# Editing a nanobody against a gluconolactonase

The target is a gluconolactonase from the Klebsiella/Raoultella group, possibly a single domain of it.

Target sequence: MRIDSDLTPRVIQCDIQGANGLAFSEDRRWMYTSDTPNAVIYRTPLDEQGEPGRREVFRRFQPGEGIPDGAAIDVEGCYWSAMFDGWRIARFSPTGEQLEEYRLPVRCPTMVCFGGADMRTLFITTTRENMAADEVAKYPLSGAIFTLPVAVAGMKKRAFIER

Starting nanobody: QVQLVETGGGLVQTGGSLRLSCKASGRTSSINISGWFRQAPGKERDFVAKISRSGSSTTYADSVKGRFTISRDNASNMVYLLMNNLKPEDTAVYYCAAGVFVLLDNDLEEAYDYWGQGTQVTVSS

The predicted pose of the binder on its target:
């Protein structure tokens, strides 16, 4: 026996293939995606049936700022992005302003997620893929998993109730 | 923007004890990991111990387990290293270190953003 009835939109899933930084607002009225090659974070309004409206630019990045990769949202609605080739994790307000950044001793963070019992630990993956050996020697933490205690908790994943 | 100053080094006989202190100043709220490293004459700097900001997680190098204890007092921005049962091979310059990020299973000095100037510990036979 399963309990699942949700207004998950079927059409929205085909638009996110290959997109990085997928995250949903707490009220499920916004879907965020990162267009990593074009250095843009978009957000898309969703109606009550989960049908997407008109996508809008949430944040655009200039050359040298890094490009947005993996992401997660905290309970204040702020969007945390791994800035690939940007040496940092950045936290953006719901209006797209950078509130904080956390610089890493490695060039390429790839993903962030919240964890820990209170959801106040940020886990950060980094990559050494396609890096030259001399870069890895200079930045030996490339590929390591970093953790960062944070003041604002991430949103908890929904639990399915079994009967 | 964080400064670390070690104190408490000195000369002690084999089997003796010392307690090192590390005072942090500046923007200390960004520190999430603190640790101690040491460098013996002619050797590379080696990991000794680390402690999380809450004090709930500690890690020790195998060579000091059971003899050294790392602790902290966040109200005073102090990190301590209590060194018991000291041996001549513990002779080194001891460095306090602090970092913004906490690494999974990594004790490399590159994980630390701030360093003290060091304090000498000499253990005589």
């Amino acid at each position: 026996m399963r309990i699942d009835s949700d207004l998950t939109p079927r059409v929205i899933q085909c638009d996110i293939q290959g997109a990085n930084g997928l995250a949903f607002s707490e009220d499920r009225r916004w879907m965020y995606t990162s267009d990593t090659p074009n250095a843009v974070i978009y957000r898309t309004p969703l109606d009550e049936q989960g049908e997407p409206g008109r996508r809008e630019v949430f944040r655009r990045f200039q050359p040298g700022e890094g490009i947005p990769d993996g992401a997660a949202i905290d309970v204040e609605g702020c969007y945390w992005s791994a800035m690939f080739d940007g040496w940092r994790i950045a936290r953006f307000s719901p209006t797209g302003e950078q509130l904080e950044e956390y610089r890493l001793p490695v060039r390429c963070p790839t993903m962030v997620c919240f964890g820990g019992a209170d959801m106040r630990t940020l886990f950060i993956t980094t990559t050494r893929e396609n890096m030259a050996a001399d870069e890895v020697a200079k930045y030996p933490l490339s590929g390591a998993i970093f953790t960062l205690p944070v003041a604002v908790a991430g949103m908890k994943k929904r639990a399915f109730i079994e009967r | 923007q964080v400064q670390l100053v070690e104190t408490g080094g000195g000369l002690v006989q084999t089997g003796g004890s010392l307690r090192l202190s590390c005072k942090a100043s500046g923007r200390t709220s960004s520190i999430n990991i603190s640790g101690w490293f040491r460098q013996a004459p002619g050797k590379e700097r080696d990991f000794v111990a680390k402690i999380s900001r809450s004090g709930s997680s500690t890690t020790y190098a195998d060579s000091v387990k059971g003899r050294f204890t790392i602790s902290r007092d966040n109200a005073s921005n102090m990190v301590y290293l209590l060194m018991n049962n000291l041996k001549p091979e513990d002779t080194a310059v001891y460095y306090c270190a602090a970092g913004v990020f906490v690494l999974l299973d990594n004790d490399l000095e590159e994980a630390y953003d701030y360093w003290g100037q060091g304090t000498q510990v000499t253990v005589s036979s």

The site combines target strand residues Y102, R103, I124 and I145 through P149 with loop residues L104, P140 and L141. The nanobody meets it mostly through CDR3, with help from N32 in CDR1. Numbering is sequential along each chain, without an antibody scheme.

All structures and binding effects here come from computation, and none is measured in a laboratory. Each step edits the reference, meaning the best design so far. Edits are always in the binder, and target residues are labelled as such.

## The hydrophobic patch and its surroundings

Step 1 is S56D + F101I + N106Q. F101 lies against target Y102, R103, L104, I124, F146 and L148, a mostly hydrophobic patch. N106 grazes target L141, and S56 in CDR2 has no stable contact. Predicted affinity rises, and this design becomes the reference. I101 keeps target Y102, L104, F146 and L148, while D56 and Q106 make no lasting contact. Binder V102 also loses one of its hydrogen bonds to target T147. An aliphatic side chain may suit the patch, but the contacts do not explain the gain.

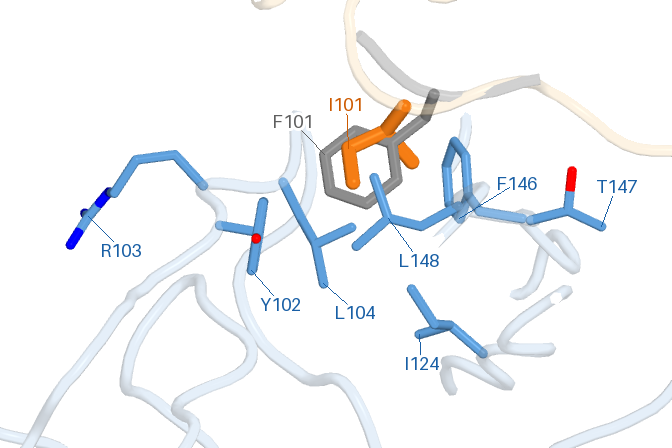
F101I beside target Y102, L104, F146 and L148, with the old side chain gray, the new one orange and target residues blue. The close-ups each come from a single predicted structure, whose polar contacts are dashed; the description keeps to bonds found in a majority of the models.

Step 2 tries N32L + I101P. N32 rests on target P149, and I101 sits in the patch. Predicted affinity falls sharply, and the model cannot place the binder reliably. Proline restricts the backbone and could distort CDR3 just before it pairs with the target strand, though N32L may contribute.

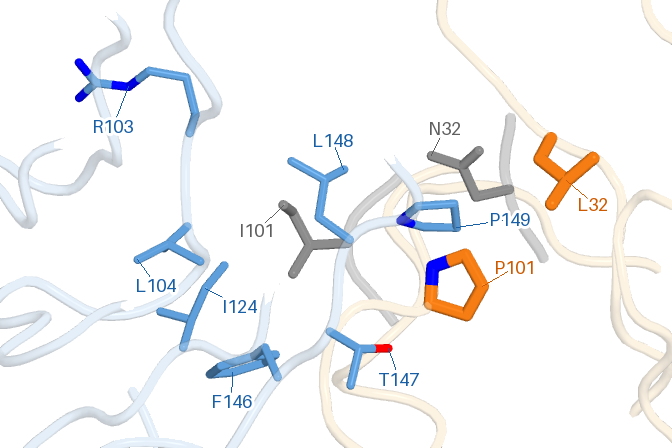
I101P + N32L with target I124, F146, L148 and P149.

## Along the target strand

Step 3 makes V102S + L103S. V102 hydrogen-bonds backbone to backbone with target T147, and L103 leans on target L141 and F146. The pair is predicted to be harmful. S102 keeps the backbone bond, but S103 touches only target F146. Binder D105 gains a hydrogen bond to the backbone of target I145, and Q106 settles against target L141 and A144. These additions apparently cannot repay the loss of two nonpolar side chains.

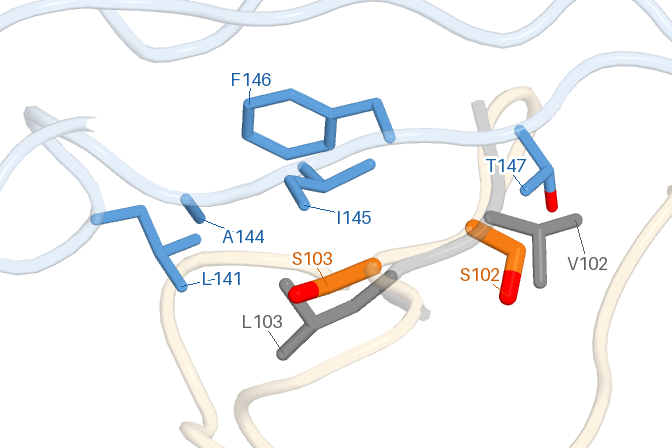
V102S + L103S with target L141, F146 and T147.

In step 4 the edits are V102L + L104V. Like V102 with target T147, binder L104 pairs its backbone with target I145, and its side chain covers target I145 and T147. Predicted affinity is much lower, with no dependable bound structure. Both replacements are hydrophobic, so shape probably matters: the swap removes a strand-favoring valine at 102 and shortens the reach at 104.

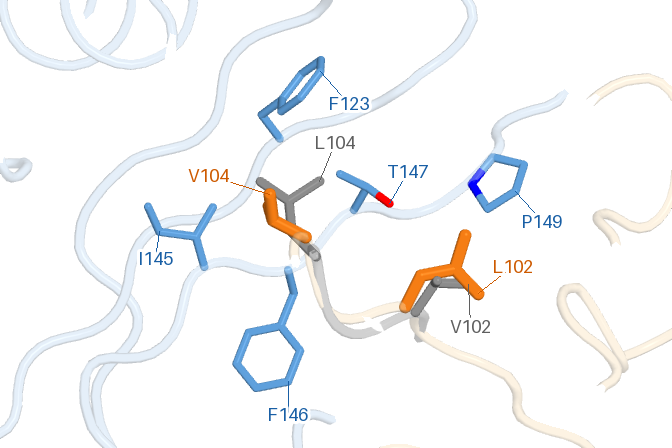
V102L + L104V with target F123, I145 and T147.

Step 5 combines I101T + L108R. I101 occupies the patch, and L108 touches target L141. This is predicted to be very harmful, and no convincing complex forms. Each edit puts a polar group against nonpolar target surface, so either could be responsible.

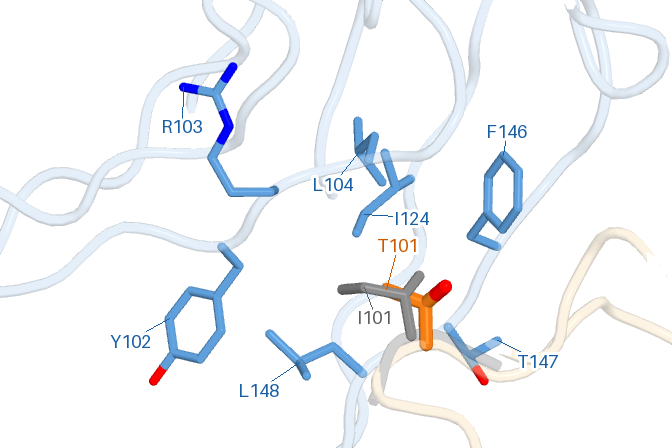
I101T with target Y102, L104, F146 and L148.

Step 6 tests L104N + E110Y. Binder L104 lies along target I145 and T147, while E110 rests on target P140 and L141. Predicted affinity drops steeply, and the binder's position becomes uncertain. Asparagine is close to leucine in size, but its amide is probably a poor partner for target I145. The effect of the tyrosine cannot be separated.

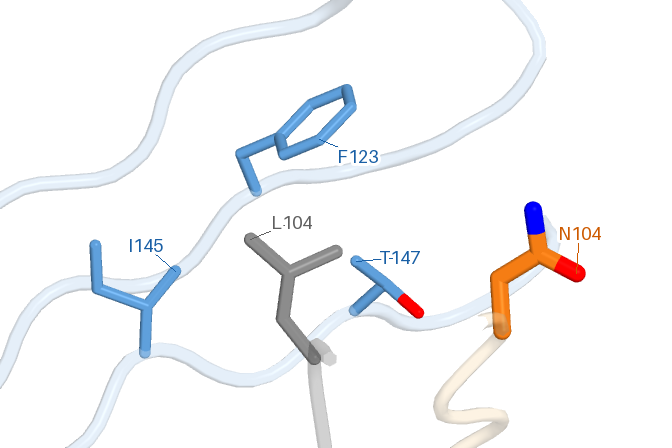
L104N with target F123, I145 and T147.

Step 7 brings V102W + L104M + A111R. V102 and L104 of the binder make the backbone pairing, and A111 just brushes target L141. The set is predicted to be strongly harmful, leaving no trustworthy contacts to read. Tryptophan may be too bulky beside the strand, and arginine brings charge near a leucine, but neither is tested alone.

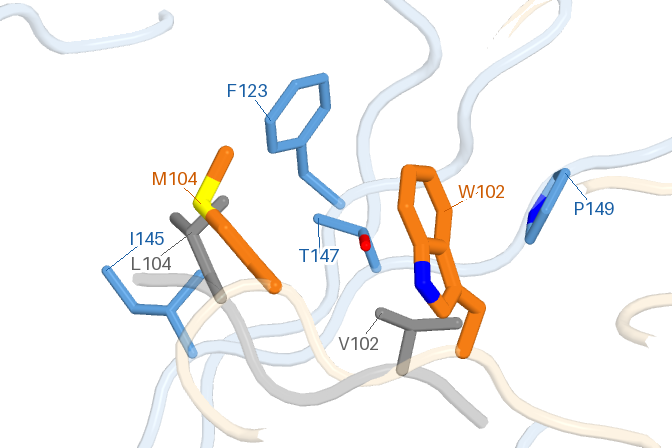
V102W + L104M with target I145, T147 and P149.

## The patch and the strand together

Step 8 is I101Y + L104V. I101 contacts target Y102, L104, F146 and L148, and binder L104 covers target I145 and T147. Predicted affinity falls. Y101 hydrogen-bonds to the backbone of target R103 and packs against that residue, but gives up target Y102. V104 keeps the backbone bond and packing with target I145 while losing target T147. The new hydrogen bond seems insufficient to offset the altered packing.

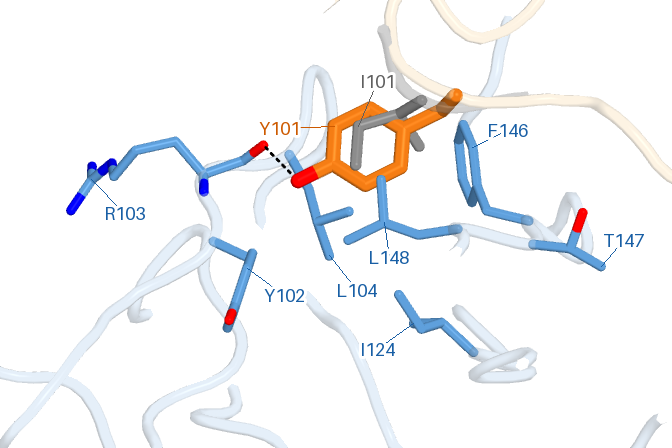
I101Y with target Y102, R103, L104 and F146.

Step 9 changes the same patch and strand contacts with I101F + L104T. Predicted affinity is far lower, and the model settles on no clear binding mode. The starting design docks with F101, so suspicion leans toward threonine, which is shorter and more polar than the leucine it replaces.

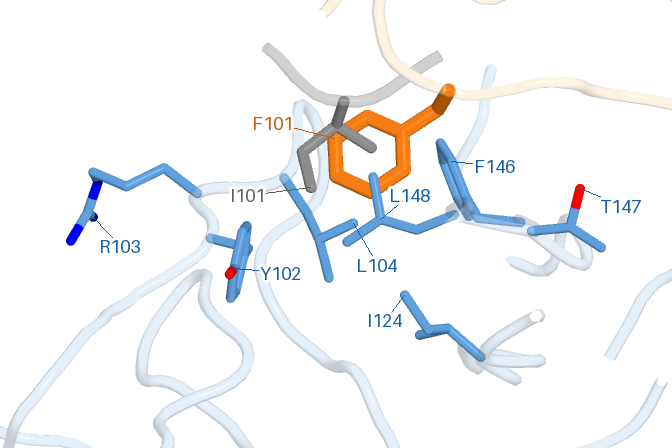
I101F with target Y102, I124, F146 and L148.

Step 10 applies V102W + L104R to the residues that pair with target T147 and I145. A large fall in predicted affinity follows, again without a credible complex. Both designs carrying W102 fare this way, but both also replace binder L104. Crowding and a charge on hydrophobic surface are each plausible causes.

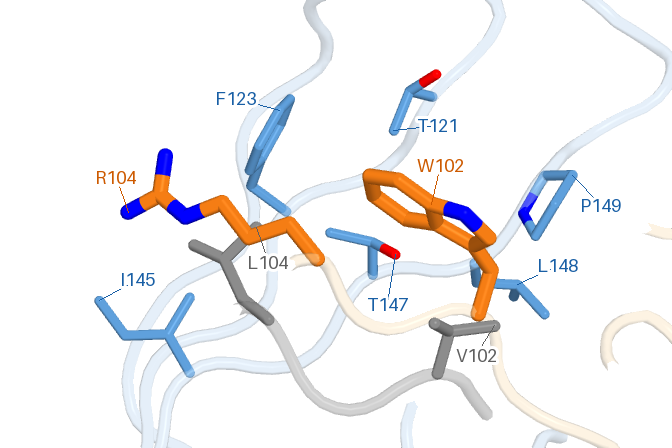
V102W + L104R with target F123, I145, T147 and P149.

Step 11 tries S57E + I101M. S57 in CDR2 makes no persistent contact, and I101 sits on target Y102, L104, F146 and L148. The pair is predicted to be helpful and is carried forward as the new reference. M101 keeps those partners and adds target I124, while binder L104 now reaches L7 in a target helix. Methionine's long, flexible side chain probably fits further into the patch than isoleucine does. E57 makes no steady contact, although an indirect contribution remains possible.

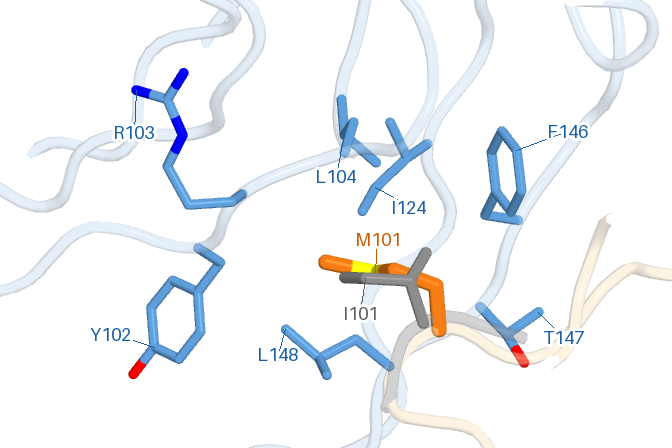
I101M with target Y102, L104, I124, F146 and L148.

Step 12 makes M101F + L104T. M101 fills the patch, and binder L104 now nestles against target L7, F123 and I145 while keeping its backbone bond. Predicted affinity falls a long way, and the binder has no well-defined placement. This repeats the result for F101 with T104 in step 9, so E57 does not rescue the combination. Lost hydrophobic coverage at 104 is a likely factor.

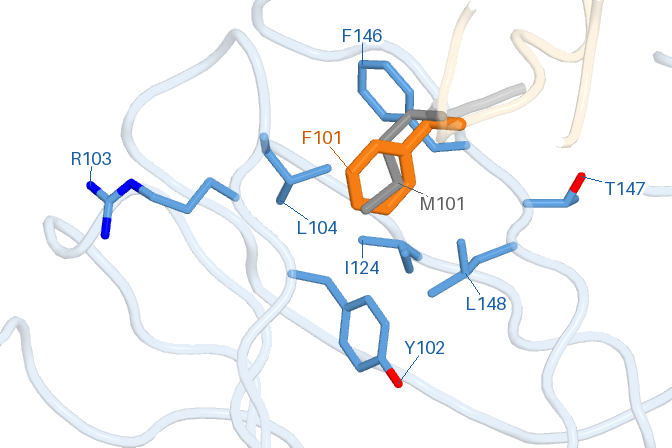
M101F with target Y102, I124, F146 and L148.

## The helix and the loop flanking the strand

Step 13 combines V102T + L104M + D105Y. V102 pairs with target T147, binder L104 touches target L7, F123 and I145, and D105 also rests on target L7. Predicted affinity is lower. Both backbone bonds survive, and M104 contacts target F123, I145 and T147, but Y105 only skims target R2 and I145. Neither 104 nor 105 still packs against target L7, which may account for the decline.

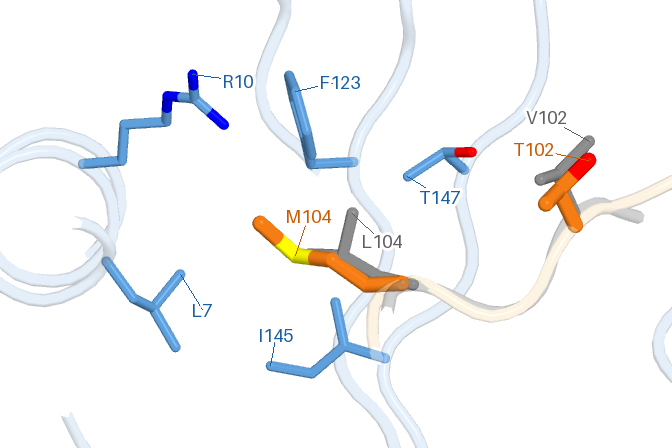
V102T + L104M with target L7, F123, I145 and T147.

Step 14 is D105T + L108F. D105 lies against target L7, and L108 makes only glancing contact with target L141. The edits are predicted to be harmful. F108 packs more firmly on target L141, but T105 has no stable partner. The lost helix contact may outweigh the added packing, or the larger ring may carry a cost of its own.

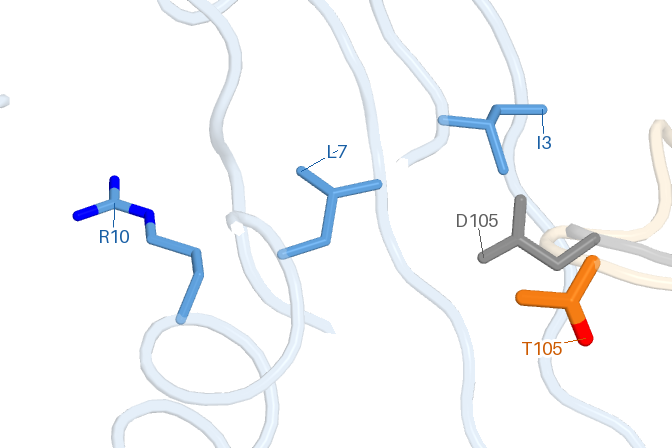
D105T with target I3, L7 and R10.

Step 15 tests V102A + L103V + L108F. V102 bonds to target T147, L103 lies on target F146, and L108 grazes target L141. Predicted affinity is much lower. Yet A102 keeps the backbone bond, V103 touches target L141 and F146, and F108 covers target P140 and L141. These contacts do not explain the loss. Alanine's weaker preference for strand geometry is one possibility.

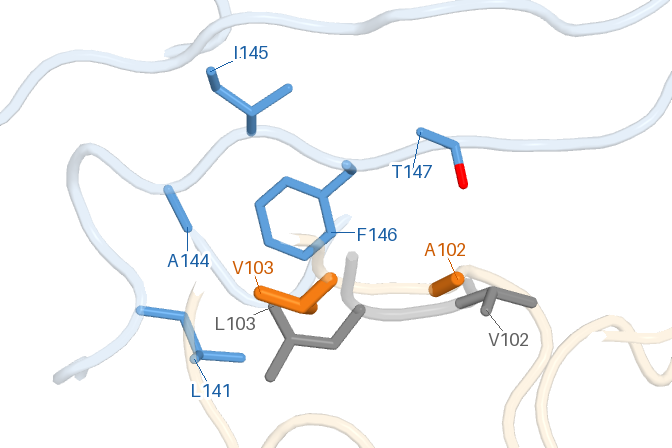
V102A + L103V with target L141, F146 and T147.

Step 16 makes M101R + L108M + E110F. M101 sits in the patch, L108 is at the edge of target L141, and E110 rests on target P140 and L141. The combination is predicted to be severely harmful and yields no reliable complex. Burying arginine's charge among hydrophobic residues is the most obvious liability, though the other edits may add to it.

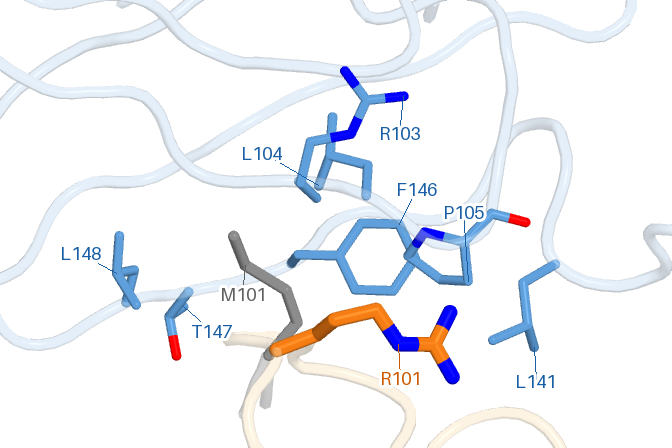
M101R with target R103, L104, F146 and L148.

## The whole interface

The best design is the reference from step 11, which differs from the start by S56D + S57E + F101M + N106Q. Its predicted affinity is far higher than that of the starting nanobody, and its modelled interface is moderately confident.

Final nanobody: QVQLVETGGGLVQTGGSLRLSCKASGRTSSINISGWFRQAPGKERDFVAKISRSGDETTYADSVKGRFTISRDNASNMVYLLMNNLKPEDTAVYYCAAGVMVLLDQDLEEAYDYWGQGTQVTVSS

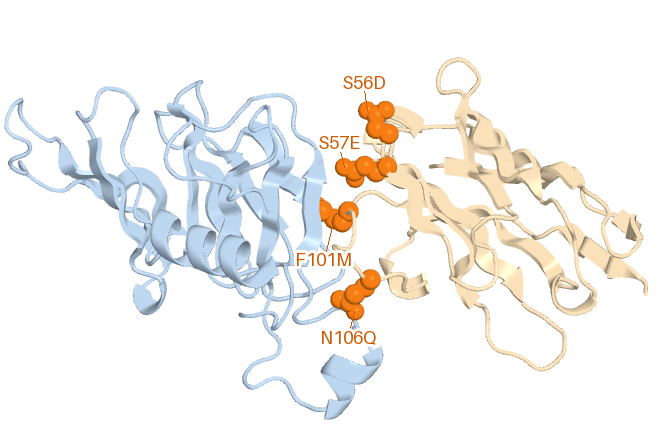
The whole final complex, with the target pale blue, the binder pale orange and side chains that differ from the start as orange spheres.

The predictions favor a CDR3 that pairs its backbone with target I145 and T147 and lays hydrophobic side chains around that pairing. Binder position 101 suits a nonpolar residue, with methionine in the best design spanning target Y102, L104, I124, F146 and L148. Valine is favored at 102, leucine at 103 over target F146, and leucine at 104 against target L7, F123 and I145. Every design that replaces binder V102 or L104 has lower predicted affinity, even when the backbone bonds persist.

At the margins, the predictions favor keeping binder N32 on target P149, D105 on target L7 and E110 on target P140 and L141. They count against proline, polar or charged residues at 101, shorter or polar residues at 103 and 104, and tryptophan at 102. Extra packing from phenylalanine at 108 does not rescue either design that carries it. Since every step changes several residues, these preferences are inferred from combinations.